Biochemist: The target is cytochrome c4: MKLVHLLLALLSMMSLNGSAADIEAGKKKSEACIACHGAGGNSAVPMFPVLAGQNARYLYLQLRDYKSGARENAMMSPMAASLSKEDMQDLSAYFADQKPVAIAFKADPERAKLGFAKSQEVLCAMCHLGGMKGQNEIPKLSGQHYDYIFKQLMDFKTRARHNDAGNMTAVAKTLSDEDIVNLSHYISNIN

The starting minibinder is: MTEASLELKELHKIYKKNKKALKDALANGDPAETIKDRRANAYYAHKMLRGQLKKHGIDFDEYTA

Structure prediction before any mutation:
Amino acid sequence: MKLVHLLLALLSMMSLNGSAADIEAGKKKSEACIACHGAGGNSAVPMFPVLAGQNARYLYLQLRDYKSGARENAMMSPMAASLSKEDMQDLSAYFADQKPVAIAFKADPERAKLGFAKSQEVLCAMCHLGGMKGQNEIPKLSGQHYDYIFKQLMDFKTRARHNDAGNMTAVAKTLSDEDIVNLSHYISNIN
Amino acid sequence: MTEASLELKELHKIYKKNKKALKDALANGDPAETIKDRRANAYYAHKMLRGQLKKHGIDFDEYTA
């Protein structure tokens, strides 16, 4: 009686958890990432994005897209080339579970104000949600390095980055270079 | 007004592109992961177009007819 209830409880807990990536395996696999992205994905170098607290689905898709060539970067493309699907799932779960540390960049308040106004005009929060926290396929942008945000918006605008099915490209094409500066000040300073 | 018209035209183009990509993937019997990607892409394109149309007081069904 008690043993059968214990077994049913264990099966229920396993069923409720579903099939999940292995965070501990992801931590071990993340050792190769530390040189650029910092421990736990808390990059201190503005050209290398913060991965800590990023949406796991977004992280997985970016690793997959680097591996396939749908997204290209001279450093990340070869790093992703050797990753298995399991590796990408484990790394994504690990980094998504990490807590971000505030970046050093201090936004210009006037540019951040203009950036906020522009974000409302183009409806950034429609997909990125309040606080730019993102969801699933849509990245968290809050607290990301200014230089990284600026480069990604410019790369979508010029189509140097195009792994977005046109969705970010459509928005970025409407932005002036000054809009991108202002948005990058605003977004990087969200905590 | 002219800027808003150009923005809506671009969003409408992306909406149609992603809607077609999903339709084609389903018709071709593409792998489940590909269909999942096409559904997400179409969902966000639809959401953005609908949001901008609503902001400008334009009926979605009339605009996309």

All structures and outcomes here are a model's predictions, unverified by measurement.

In the first trial, does the binder swap E33->D sacrifice binding strength?

Structural biologist: Yes, predicted strength falls sharply. Binder E33 hydrogen-bonds to target Y60 and forms a salt bridge with target R64. Aspartate is one carbon shorter and may not reach them, although the variant cannot be placed reliably. The starting design remains the template, the best so far.

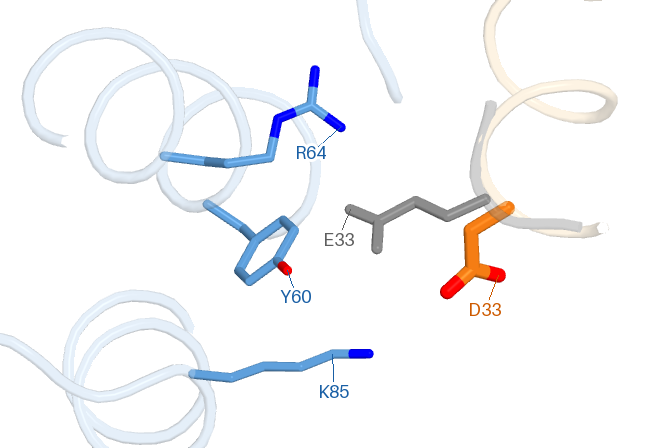
E33->D overlaid on the template's pose, with the old side chain gray, the new orange, and target Y60, R64 and K85 blue. Here and below, any dashes link polar atoms that lie close in one sampled model; the text goes by what most predictions agree on, which may be fewer bonds.

Biochemist: Is I14->V + A45->S + Q52->E likely to hurt the interaction?

Structural biologist: Yes, it likely hurts badly, leaving no dependable pose. Binder I14 rests against target G166, N167 and A170, A45 grazes target N167, and Q52 hydrogen-bonds to target E121's backbone. A negative charge near E121 could be unfavorable, but no swap is isolated.

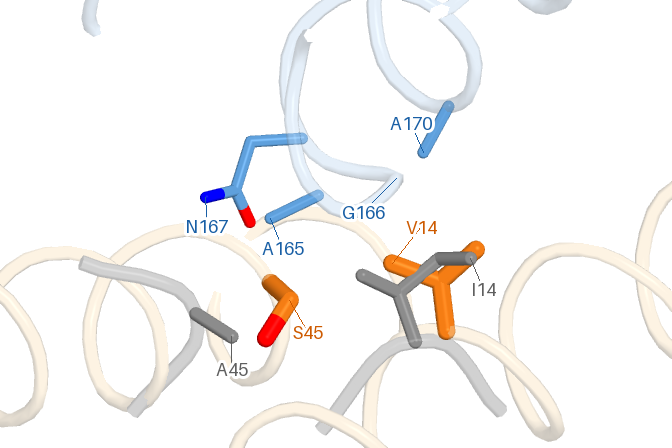
I14->V + A45->S near target A165, G166, N167 and A170.

Biochemist: Does binding get worse or better with I14->T?

Structural biologist: Much better, most likely. Threonine, on helix 1, keeps target G166 and N167 but leaves A170, while binder A45 gains a backbone hydrogen bond to N167. A smaller side chain may let this target loop settle closer. This becomes the template.

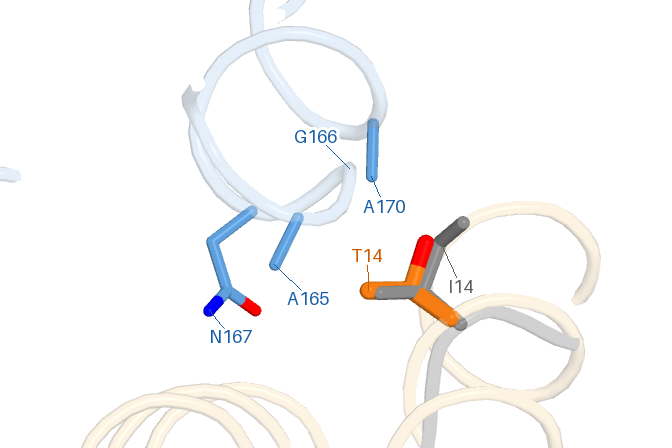
I14->T beside target A165, G166, N167 and A170.

Biochemist: Does A40->L + A45->L + K55->H weaken or strengthen the grip?

Structural biologist: It greatly weakens the predicted grip, and the pose becomes uncertain. These helix 2 alanines meet target E137 and N167, where leucines may not fit. Binder K55's hydrogen bonds to the target backbone at Q120 and E121 are also at risk.

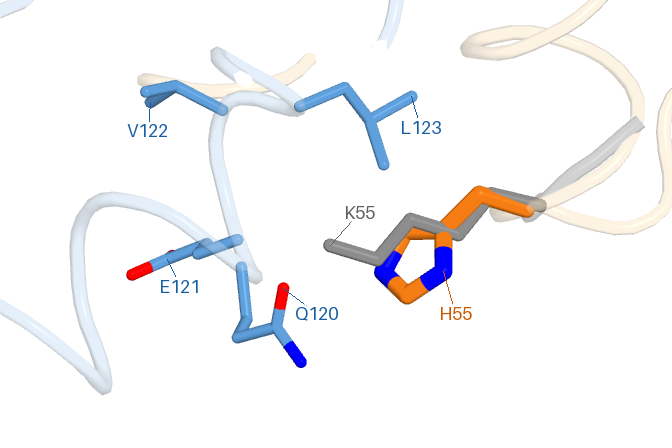
K55->H overlaid on the template's pose, near target Q120, E121, V122 and L123.

Biochemist: Does E7->L + K36->R + N41->S sacrifice binding strength?

Structural biologist: No, predicted strength improves, and all three swaps join the template. Binder E7 touches only target T174, whereas leucine also reaches V122 and V171, plausibly suiting that hydrophobic patch. Binder R36 still lies against the similarly charged target R57, and S41 keeps the backbone hydrogen bond to target N167 but loses A165. Elsewhere, binder N18 and Q52 gain hydrogen bonds, and M48 shifts from target L123 and M126 toward N167. No single swap can take the credit.

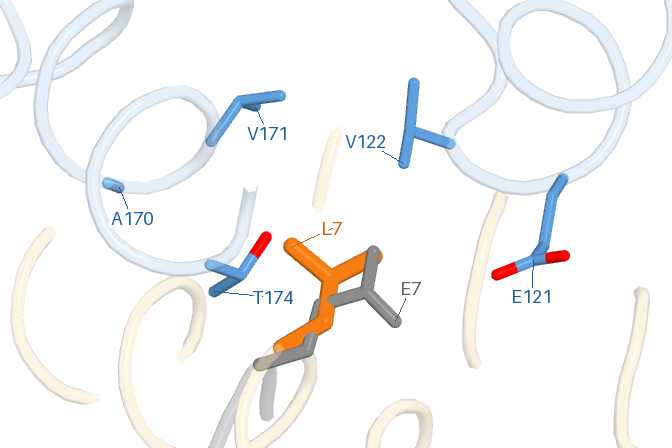
E7->L among target V122, V171 and T174.

Biochemist: Is L7->M + L11->R + K47->R likely to hurt the interaction?

Structural biologist: Yes, it likely does. Binder M7 loses target V171, while R47 keeps lysine's contacts with target M126. Binder R11 gains a hydrogen bond to target V122's backbone, but binder Q52 loses its own. Poorer packing and a charge beside the hydrophobic patch may both contribute.

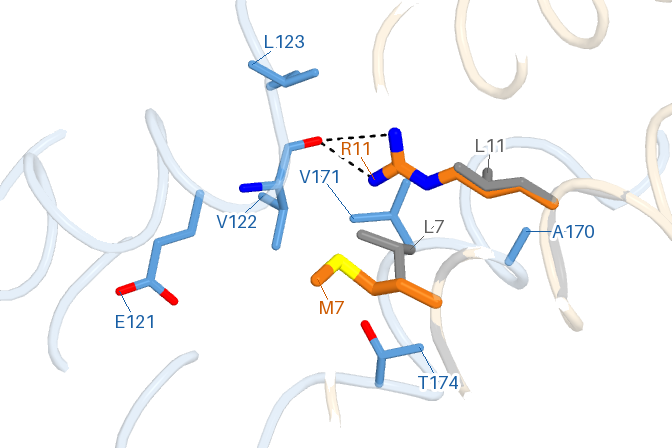
L7->M + L11->R near target V122, A170, V171 and T174.

Biochemist: Does binding get worse or better with E3->A + T14->V + Q52->H?

Structural biologist: Most likely neither, so the template stays. Alanine removes a like charge near target E121, and valine, about threonine's size, regains target A170. Histidine trades the hydrogen bond to target E121 for packing against V122. Size may matter more than the hydroxyl at binder position 14.

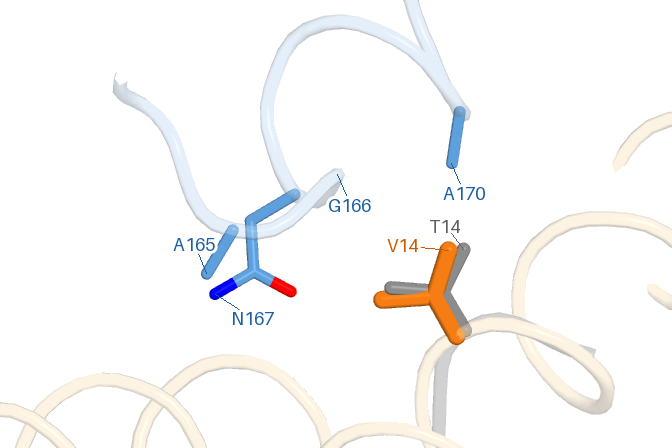
T14->V beside target A165, G166, N167 and A170.

Biochemist: Does E10->D + E33->R + K55->I weaken or strengthen the grip?

Structural biologist: It weakens the modelled grip. Binder D10 keeps its salt bridge with target K173 but packs less, R33 loses the bridge to target R64, and I55 keeps target L123 without lysine's hydrogen bonds. Reversing the charge opposite R64 is a plausible cause.

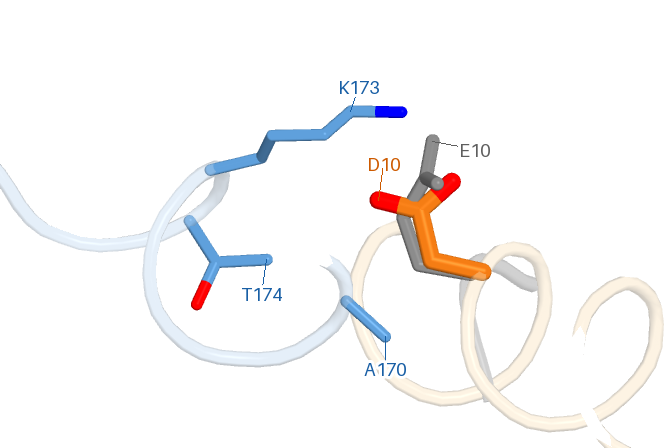
E10->D near target A170, K173 and T174.

Biochemist: Does E3->S + Q52->H + Y63->F sacrifice binding strength?

Structural biologist: No, predicted strength is preserved, and the template stands. Binder S3 only brushes target E121, and binder position 63 makes no lasting contact either way. Histidine again hydrogen-bonds to target V122's backbone and sits against L123, apparently an adequate substitute for glutamine.

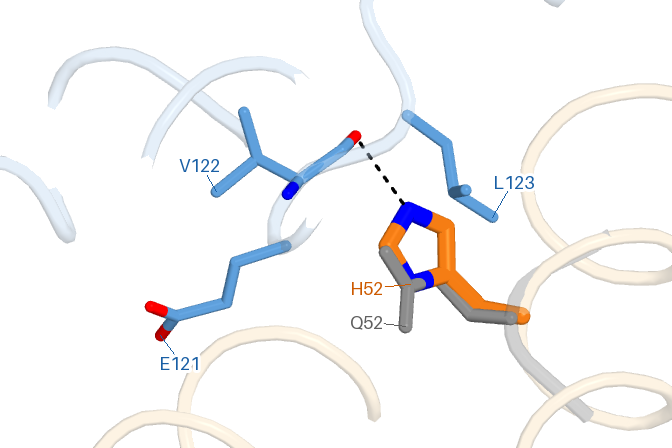
Q52->H beside target E121, V122 and L123.

Biochemist: Is L6->R + L11->G + R36->Y likely to hurt the interaction?

Structural biologist: Yes, probably severely. Tyrosine adds a hydrogen bond to target E137, but arginine loosens the contact with target T174, and glycine gives up light contacts with target A170 and V171. Binder M48 also loses its packing. Glycine may destabilize helix 1, though this trial cannot separate the causes.

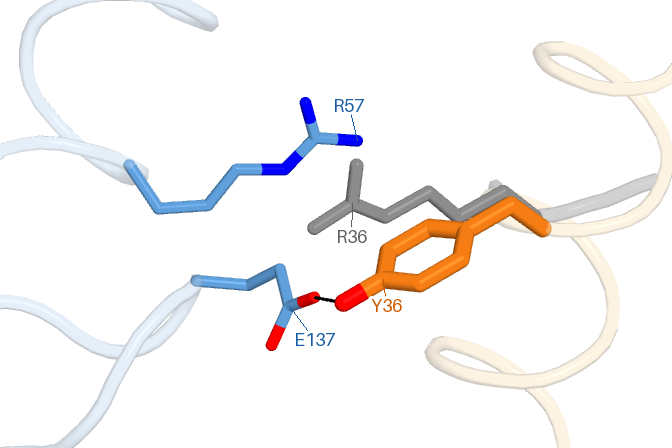
R36->Y near target R57 and E137.

Biochemist: Does binding get worse or better with K9->M + K13->E + M48->E?

Structural biologist: Far worse, most likely, with no trustworthy placement. Binder K9 has no steady partner, and K13 sits near target K173, where glutamate ought to be welcome. Suspicion falls on binder M48, which nestles against target C127 and N167, since burying a charge is costly.

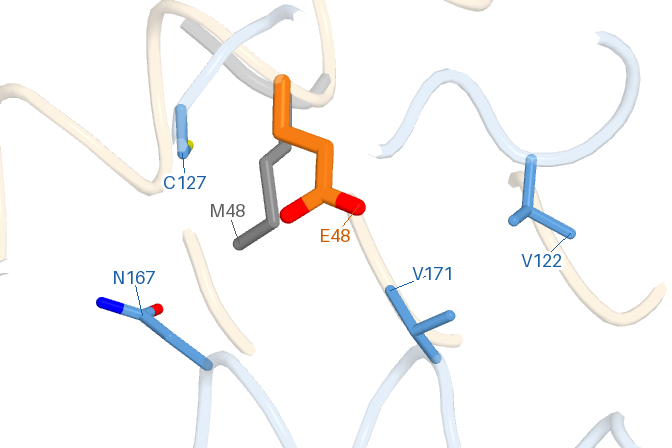
M48->E overlaid on the template's pose, near target V122, C127, N167 and V171.

Biochemist: Does N18->L + A45->L + M48->F weaken or strengthen the grip?

Structural biologist: It is predicted to weaken it greatly, and no convincing pose emerges. Leucine cannot reproduce binder N18's hydrogen bonds to target A165 and N167, and the other two swaps may crowd N167.

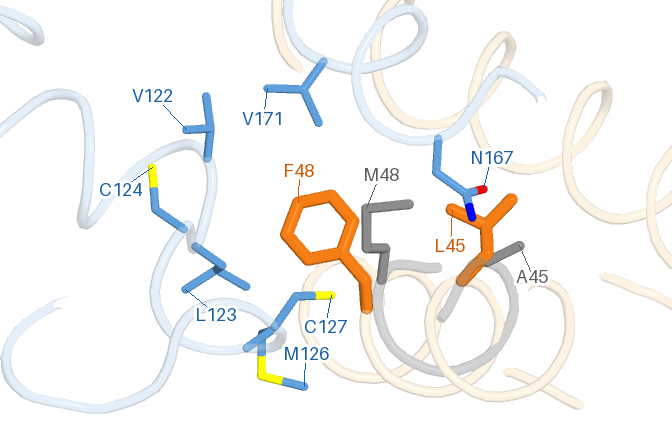
A45->L + M48->F overlaid on the template's pose, near target L123, M126, C127 and N167.

Biochemist: Does S41->N + A45->S + D59->S sacrifice binding strength?

Structural biologist: No, computed strength holds, and the template is unchanged. Binder N41 regains target A165, and S45 hydrogen-bonds to target N167 as binder N18 loses that partner, perhaps an even trade. Binder position 59, in a loop, makes no stable contact.

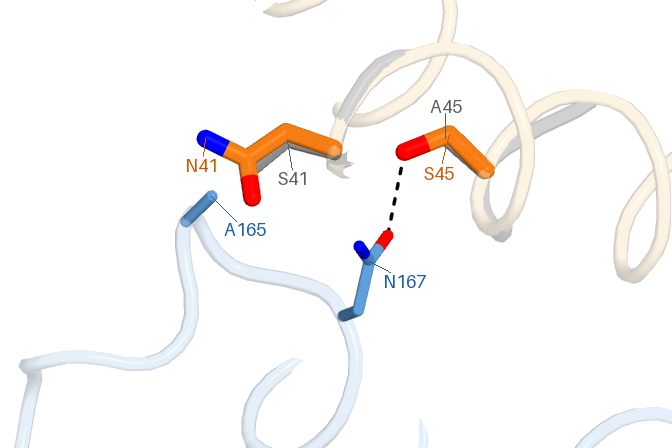
S41->N + A45->S beside target A165 and N167.

Biochemist: Is A45->G likely to hurt the interaction?

Structural biologist: No, it probably stays the same, so the template keeps alanine. Both residues merely skim target N167, suggesting that this position mainly needs to stay small.

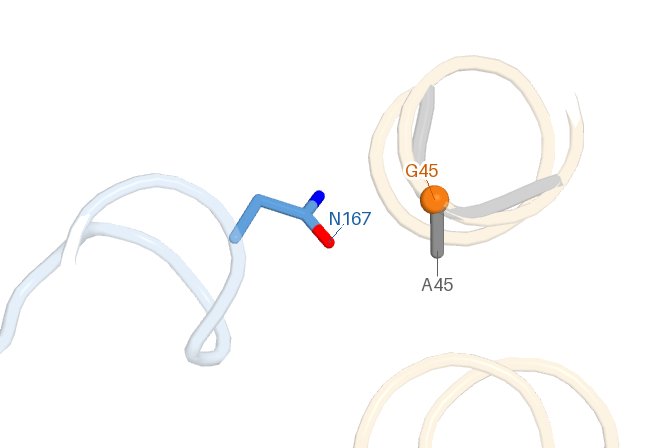
A45->G beside target N167.

Biochemist: Does binding get worse or better with K55->Y?

Structural biologist: Most likely neither, and lysine stays. Tyrosine still leans on target L123 but drops the hydrogen bonds to the Q120 and E121 backbone, so those appear dispensable.

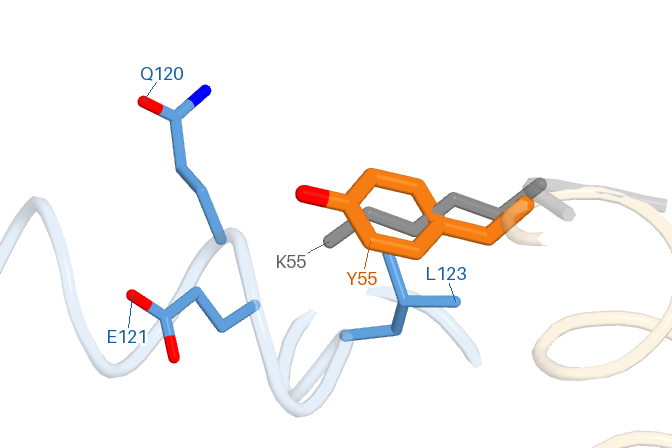
K55->Y near target Q120, E121 and L123.

Biochemist: Does E10->Y + T14->Q + S41->Q weaken or strengthen the grip?

Structural biologist: The expected grip is far weaker, with no reliable pose. Tyrosine cannot keep binder E10's salt bridge to target K173, and both glutamines put longer side chains against the target's N167 loop, where room seems limited.

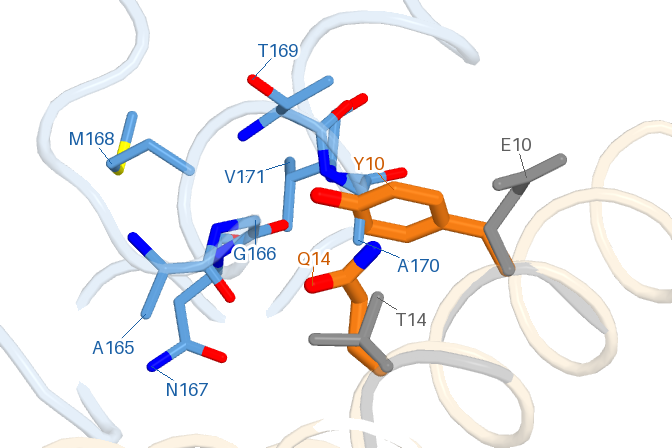
E10->Y + T14->Q overlaid on the template's pose, near target G166, N167 and A170.

Biochemist: Does E3->R sacrifice binding strength?

Structural biologist: No, predicted strength is preserved, and the template stands. Arginine escapes the like charge of target E121 and forms a salt bridge with target D179, but approaches the positive target K118. These effects may cancel.

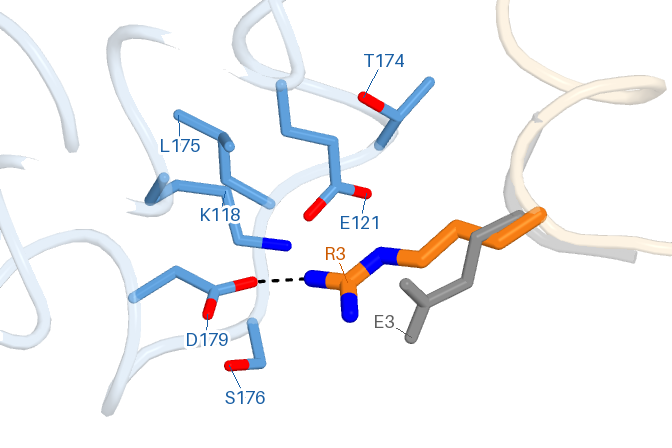
E3->R among target K118, E121 and D179.

Biochemist: Is T14->Y likely to hurt the interaction?

Structural biologist: Yes, it likely hurts a great deal. Tyrosine touches target G166 and A170 but loses threonine's contact with N167. The ring is presumably too bulky for a site that accepts threonine and valine.

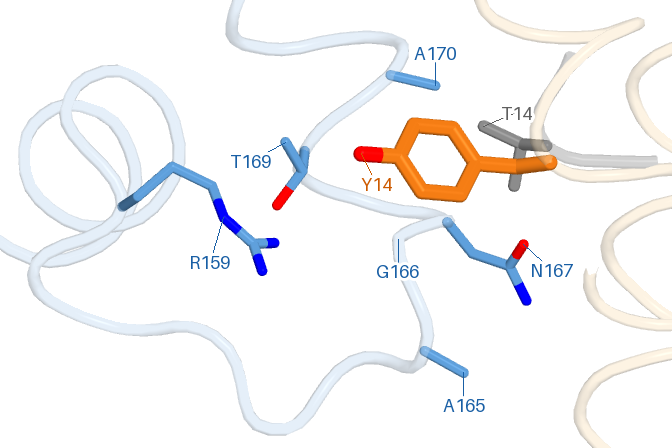
T14->Y near target G166, N167 and A170.

Biochemist: Which design is best overall?

Structural biologist: The template carrying E7->L + I14->T + K36->R + N41->S, predicted to bind far better than the start: MTEASLLLKELHKTYKKNKKALKDALANGDPAETIRDRRASAYYAHKMLRGQLKKHGIDFDEYTA

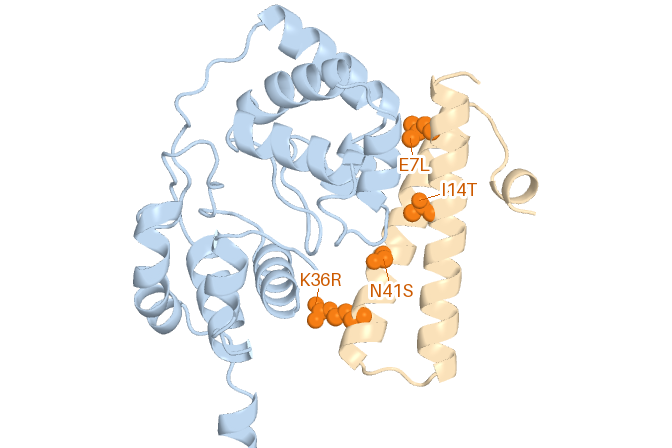
The final complex, with the target pale blue, the binder pale orange and the side chains that differ from the start as orange spheres.

Biochemist: What does this target want from a binder?

Structural biologist: The predictions favor compact side chains around the target loop from A165 to N167. Binder position 14 is the clearest case: threonine is favored, valine seems tolerated, and isoleucine and tyrosine fare far worse. Nearby, they favor a small residue at binder 45, serine or asparagine at 41, and hydrogen bonding from N18.

For packing, they favor binder L7 on target V122 and V171, and binder M48 on target C127. Binder Y44, never varied, lies against target C127, E137 and I138. Binder position 52 accepts glutamine or histidine against the target backbone, while 3 and 55 are more permissive. Acidic binder E10, E33 and D37 pair with target K173, R64 and R57.

The predictions disfavor shortening binder E33. Less certainly, because these swaps come in groups, they disfavor a positive charge at binder 33, leucine at 40 or 45, glutamate at 48 or 52, and glycine at 11.